Side-chain replacements in a minibinder against a UPF0033 domain-containing protein

The target was a UPF0033 domain-containing protein from Pseudomonadota.

Target sequence: MQIKIDETLDAKGLNCPLPVLKTKVVLNKMRPGQVLHVEATDPHAVIDFEAYCARTEHELIKIVKSKDLFEFYIRRAEHPKKI

Starting binder sequence: VKARRARLIRDGRREMLRIWRRAKRRGASDPREKLATKKEIAAVAFATLLRVFDGPDIDPDDVRRLARAIQGALRLVDQ

All structures and binding effects described here are model predictions, and experiments might show something different.

Round 1 made the replacement A42K in the binder's second helix, where alanine lightly brushed target I47, D48 and A51. The change was predicted to be harmful, and the starting design remained the parent. The lysine variant could not be placed reliably on the target, so its contacts were unknown, but a long, charged side chain may not have fitted so close to the target helix.

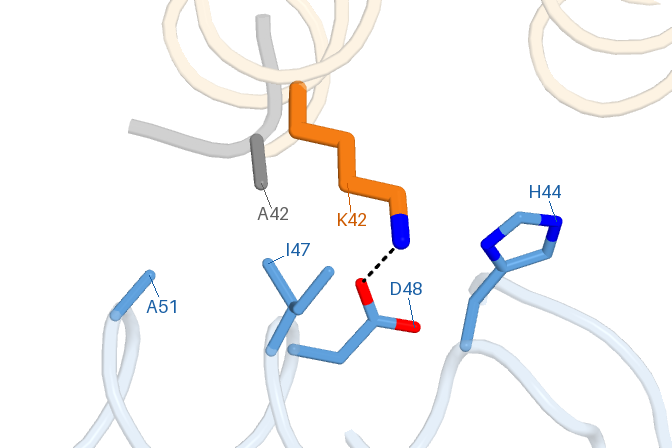
A42K beside target H44, I47, D48 and A51, with the old side chain gray, the new one orange and target residues blue. These views use one predicted model apiece and draw its polar contacts as dashes; the discussion ignores those that don't recur across predictions.

Round 2 tried F46M, one turn along the same helix, where phenylalanine lay against target P17, V20 and D48. This was predicted to stabilize the complex greatly, and the variant became the parent. Methionine kept target V20 and D48, left P17 and reached A51 and Y52. Binder A42 also settled against target I47, while binder A67 lost target P17. The flexible chain probably fitted between the target's helices better than a rigid ring.

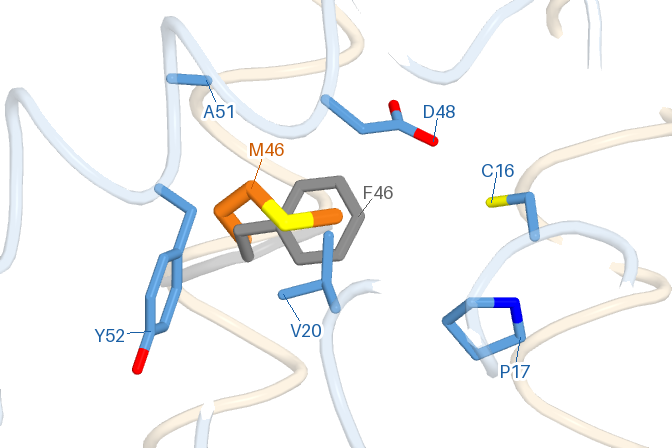
F46M among target C16, P17, V20, D48, A51 and Y52.

In round 3, D30S altered a binder loop residue that had no lasting contact with the target. The replacement was predicted to be harmless but brought no gain, so it was not kept. Serine also stayed clear of the target, which probably explained the indifference.

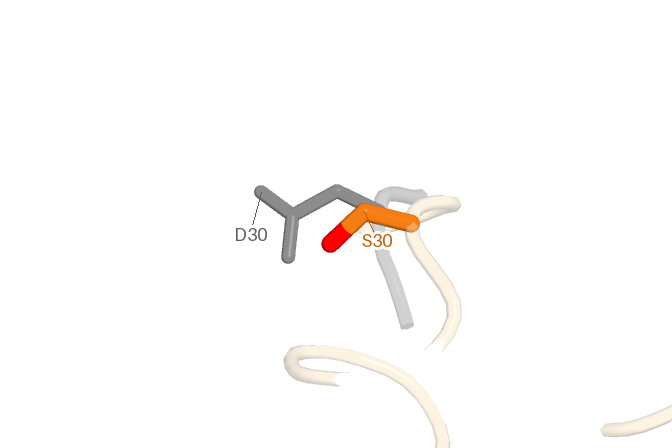
D30S, with no target residue near enough to be drawn.

Round 4 introduced A43Y in the second helix, at an alanine that grazed target A51 and R55. The predicted effect was neutral, and the parent stood. Tyrosine made fuller contact with both residues, but binder L35 came away from target I47, so gain and loss may have cancelled.

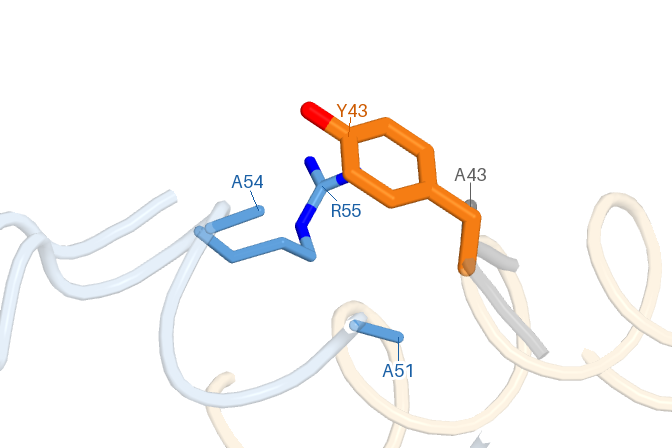
A43Y beside target A51, A54 and R55.

Round 5 combined D54P, in the loop after the second helix, with L74Y in the third helix. Binder D54 had no regular partner, while L74 rested against target H44. The pair was predicted to be helpful, and both replacements passed into the new parent. Proline only skimmed target K24, whereas tyrosine kept target H44, added I47 and formed a hydrogen bond with D48. Binder K38 gained a hydrogen bond to target H44 and contact with I47. Binder L35 lost target I47, and binder R51 came near the like charge of target R55. The contacts pointed to tyrosine, which offers both a broad ring and a hydroxyl, although this round could not separate the two replacements.

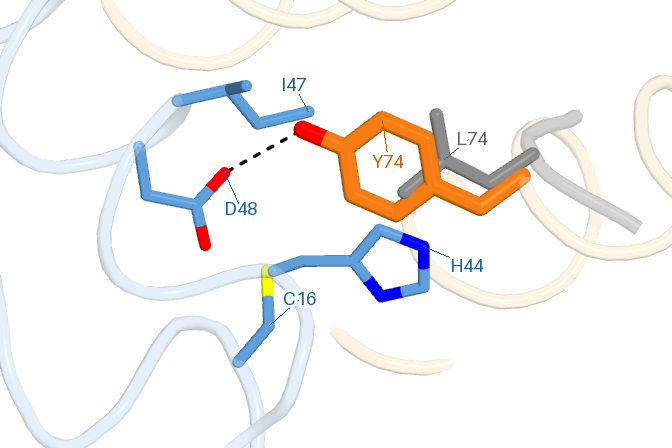
L74Y among target C16, H44, I47 and D48.

Round 6 followed with P54A, exchanging the loop proline that skimmed target K24. This was predicted to be harmless, and the parent kept its proline. Alanine made no persistent contact. Binder G55 lost a backbone hydrogen bond to target K24, while binder L50 gained target Y52 and binder R51 moved away from target R55. Proline thus seemed dispensable, which favored Y74 as the source of the previous gain.

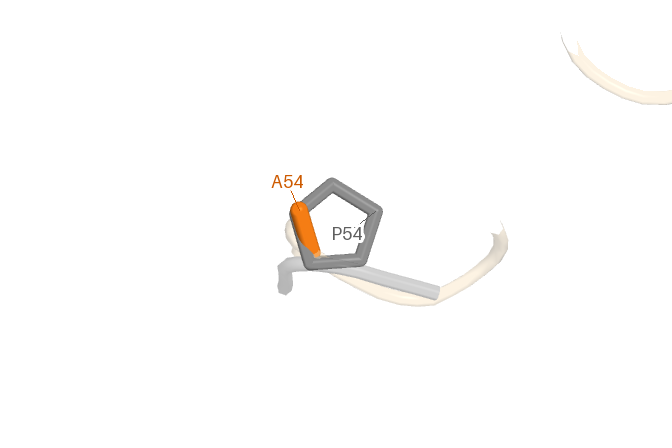
P54A, with no target residue within drawing distance.

Round 7 paired A42V with A67L. Binder A42 sat against target I47, and A67, in the third helix, was in faint contact with target C16 and P17. Together they were predicted to destabilize the complex severely, and both were dropped. Valine touched target I47 and D48, and leucine reached target P17 and L18. Other contacts formed nearby, but binder K38 lost its hydrogen bond to target H44, and binder L49 and V63 lost target V20 and L18, respectively. Added bulk may have shifted the binder out of its fit, though neither replacement could be blamed alone.

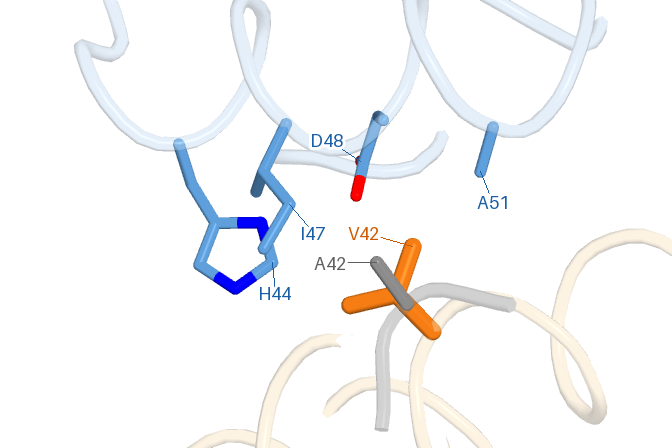
A42V beside target H44, I47, D48 and A51.

Round 8 made K38Y and R51A, toward opposite ends of the second helix. Binder K38 lay along target H44 and I47 and hydrogen-bonded to the histidine, while R51 touched target I83 near the positive charge of target R55. The combination was predicted to be harmful and was set aside. Tyrosine retained both neighbors without the hydrogen bond, and alanine lost touch with the target. Either loss may have outweighed any relief of charge repulsion.

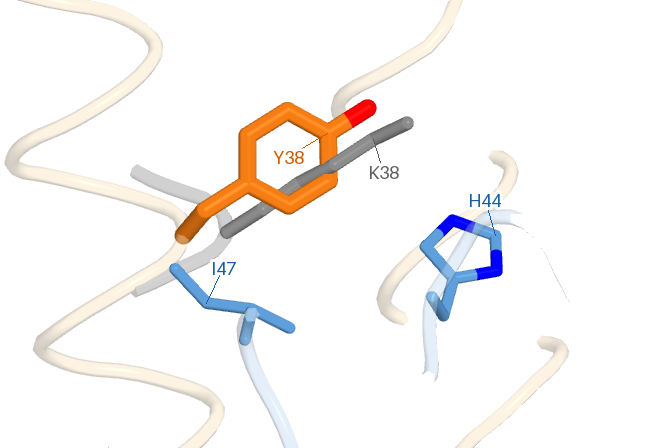
K38Y beside target H44 and I47.

In round 9, D30S returned alongside I58L. Both were binder loop positions, with D30 away from the interface and I58 against target L21. Predicted stability was essentially unchanged, and neither was adopted. Leucine preserved the L21 contact, as might be expected of a similar hydrophobic side chain, and binder I70 picked up target P17.

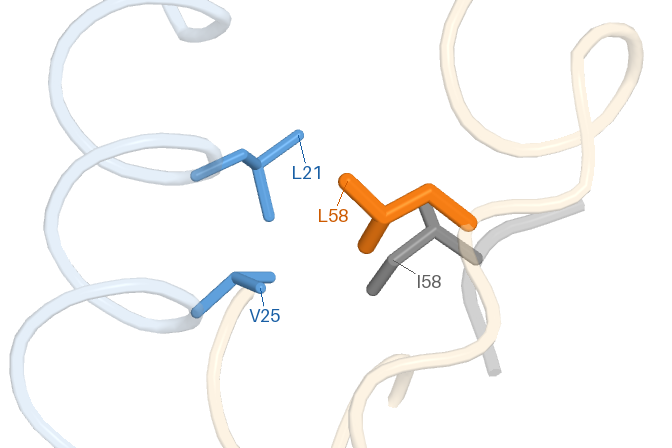
I58L beside target L21 and V25.

Round 10 joined E40A, at a second-helix position without a consistent target partner, to I58E, at the isoleucine next to target L21. The two were predicted to be harmless, leaving the parent in place. Alanine remained out of contact, glutamate still met target L21, and binder L49 took over from L50 against target K24. The glutamate's methylene groups may have supplied what little packing this loop site needed.

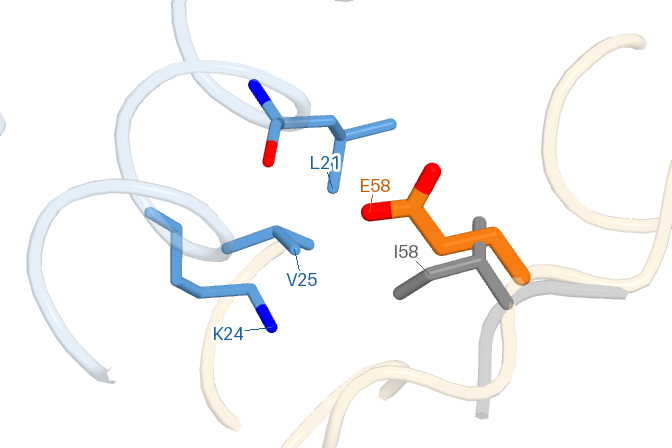
I58E beside target L21, K24 and V25.

Round 11 tested Y74V alone, removing the tyrosine that contacted target H44 and I47 and hydrogen-bonded to D48. Valine was predicted to destabilize the complex and was not retained. It reached only target H44, and although binder I70 gained target P17, binder K38 lost its hydrogen bond and its packing with target H44 and I47. Tyrosine therefore seemed to matter both directly and by supporting the neighboring lysine.

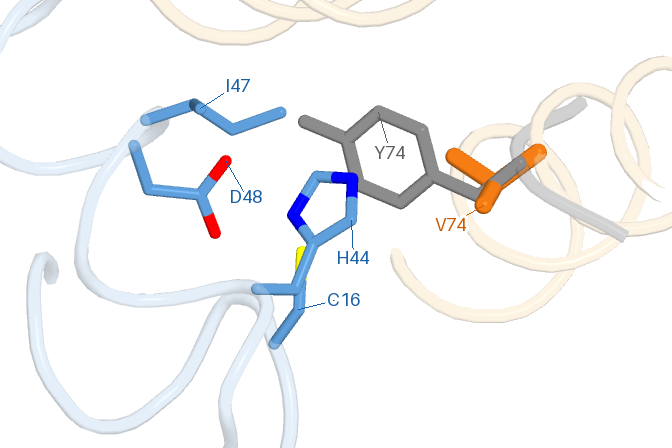
Y74V among target C16, H44, I47 and D48.

Round 12 combined I58L with Y74R, changing the binder's contact with target L21 and its link to target H44, I47 and D48. The outcome was predicted to be harmful, so the parent carried on. Leucine touched target L21 and V25. Arginine kept target H44 and formed a salt bridge with D48, but missed I47, and binder K38 again lost its hold. Since I58L had been tolerated in round 9, arginine was the likelier cause, suggesting that a charge pair could not substitute for tyrosine's fit.

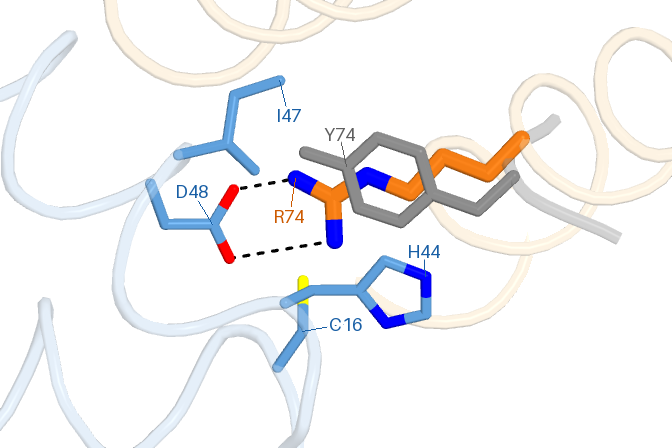
Y74R among target C16, H44, I47 and D48.

Round 13 placed V63E in the third helix, where valine met target L18 and L21. It was predicted neither to stabilize nor to destabilize the complex, and was not carried forward. Glutamate held only L18, while binder R51 moved away from target R55. The site may have been exposed enough to leave the new charge in water.

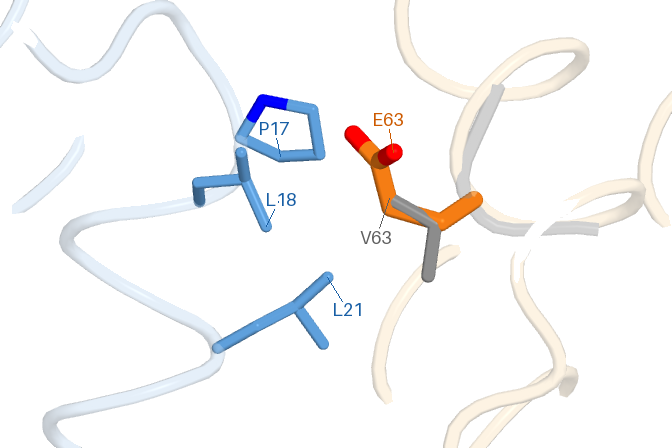
V63E beside target P17, L18 and L21.

In round 14, F53M changed a binder loop residue that leaned on target L21 and made a backbone hydrogen bond to target K24. Methionine was predicted to be harmless, and phenylalanine stayed. Both interactions survived, although binder L49 lost target V20. A hydrophobic side chain on the same backbone appeared sufficient, with no need for a ring.

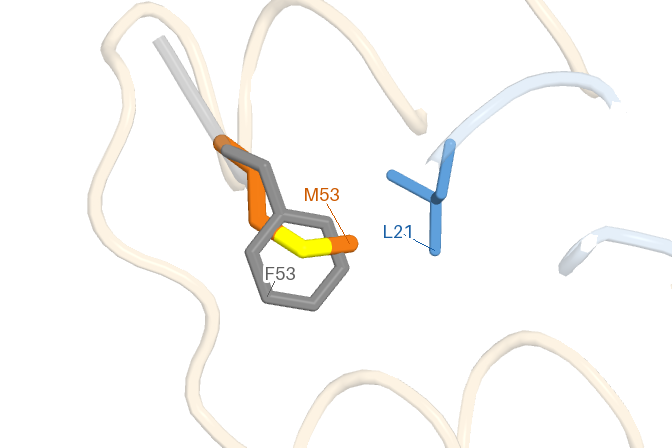
F53M beside target L21.

Round 15 made A42T, at the alanine facing target I47. This replacement was predicted to destabilize the complex and was discarded. Threonine added target D48, and binder I58, A67 and I70 gained contacts around target V25 and P17. However, binder K38 lost its hydrogen bond to target H44, binder Y74 lost target I47, and binder V63 lost target L18. Taken with the lysine and valine variants, this suggested that position 42 had little room for more than a methyl group.

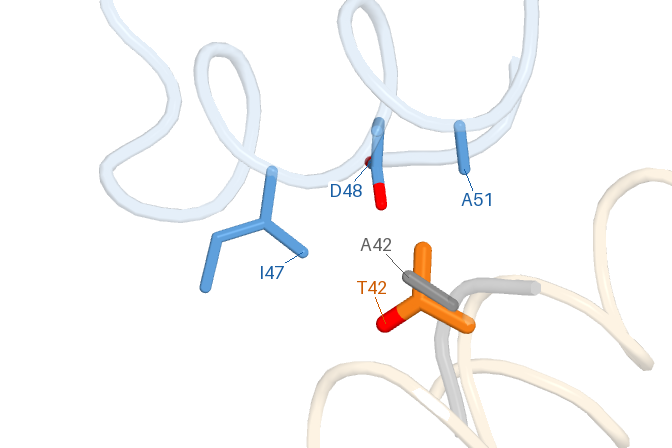
A42T beside target I47, D48 and A51.

Round 16 tried A47Y at a second-helix alanine that adjoined target R55. The predicted result was neutral, and the parent was unchanged. Tyrosine touched target R55 and I83, and binder R51 no longer sat close to R55. There seemed to be space for a ring here, but the added contact brought no evident benefit.

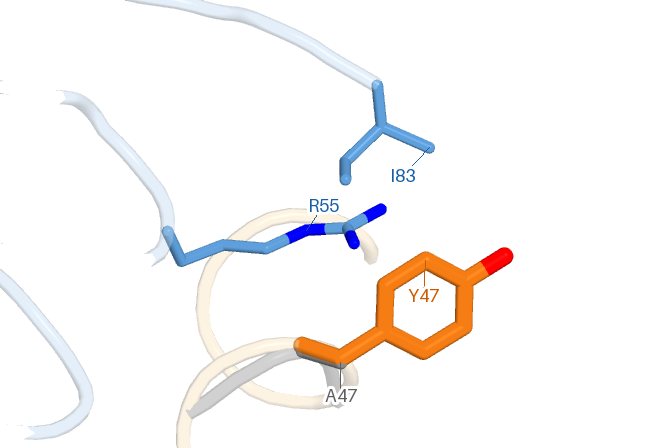
A47Y beside target R55 and I83.

Round 17 brought together Y74F and D78A in the third helix. Tyrosine engaged target H44, I47 and D48, while D78 only grazed target H44. The pair was predicted to be harmful and was left behind. Phenylalanine preserved the packing with H44 and I47 but could not hydrogen-bond to D48, alanine had no stable contact, and binder K38 once more lost target H44 and I47. The missing hydroxyl was a plausible cause, though D78A may have contributed.

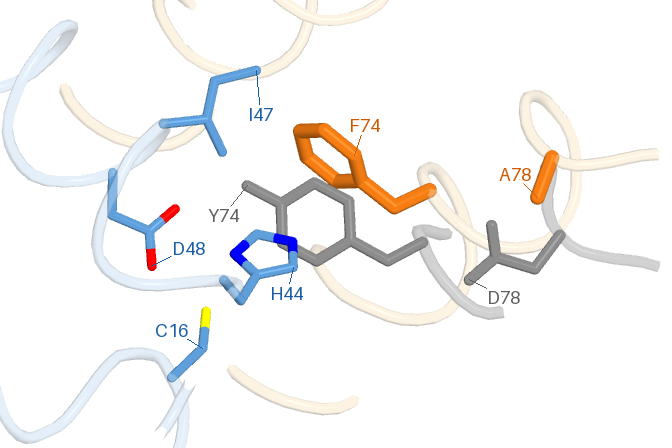
Y74F and D78A with target C16, H44, I47 and D48.

Round 18 introduced G55E at a binder loop glycine whose backbone hydrogen-bonded to target K24. The replacement was predicted to be harmless, without displacing the parent. Glutamate gave up that bond and formed a salt bridge with target K82, perhaps an even trade between polar interactions.

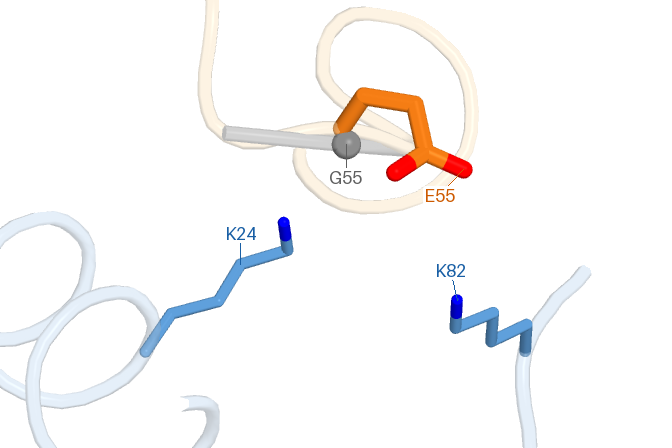
G55E beside target K24 and K82.

Round 19 made R51H, at the second-helix arginine that touched target I83 and lay near target R55. No appreciable change in stability was predicted, and arginine was retained. Histidine kept the I83 contact without the close pairing of like charges, which implied that the repulsion had cost little.

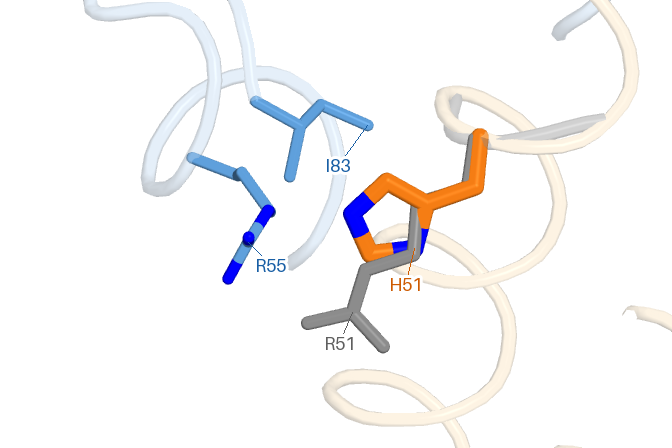
R51H beside target R55 and I83.

The best design overall was the parent established in round 5, carrying F46M, D54P and L74Y. It was predicted to form a far more stable complex than the starting binder, and its interface was modelled with confidence.

Final binder sequence: VKARRARLIRDGRREMLRIWRRAKRRGASDPREKLATKKEIAAVAMATLLRVFPGPDIDPDDVRRLARAIQGAYRLVDQ

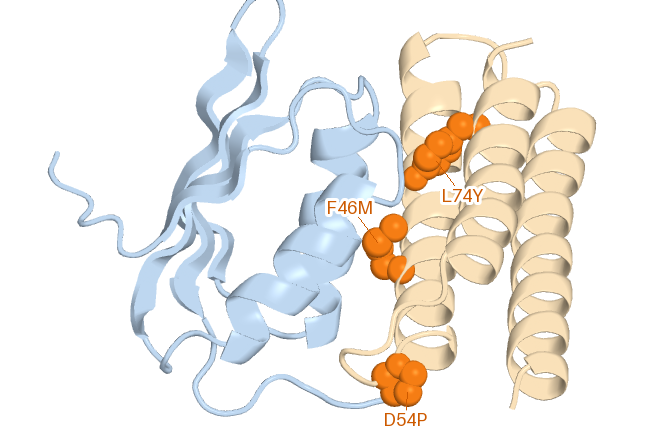
The whole final complex, with the target pale blue, the binder pale orange and the side chains that differ from the start as orange spheres.

For this target, the predictions favored a flexible hydrophobic methionine at binder position 46, fitted among target V20, D48, A51 and Y52, and a tyrosine at 74, with its ring against target H44 and I47 and a hydrogen bond to D48. They also favored a small alanine at 42 and, less certainly, a lysine at 38 bonded to target H44. Around these, binder L49, L50, F53, I58 and V63 covered a largely hydrophobic stretch around target L18, V20, L21 and K24, while binder L66, I70 and Q71 met the target's C16 and P17 loop. Binder positions 30, 40, 43, 47, 51, 53, 54, 55, 58 and 63 each tolerated a replacement without clear gain. The predictions argued against enlarging position 42, especially together with 67, and against exchanging Y74 for a smaller, charged or probably even hydroxyl-free side chain. New contacts elsewhere did not rescue variants that disturbed the arrangement around target H44, I47 and D48.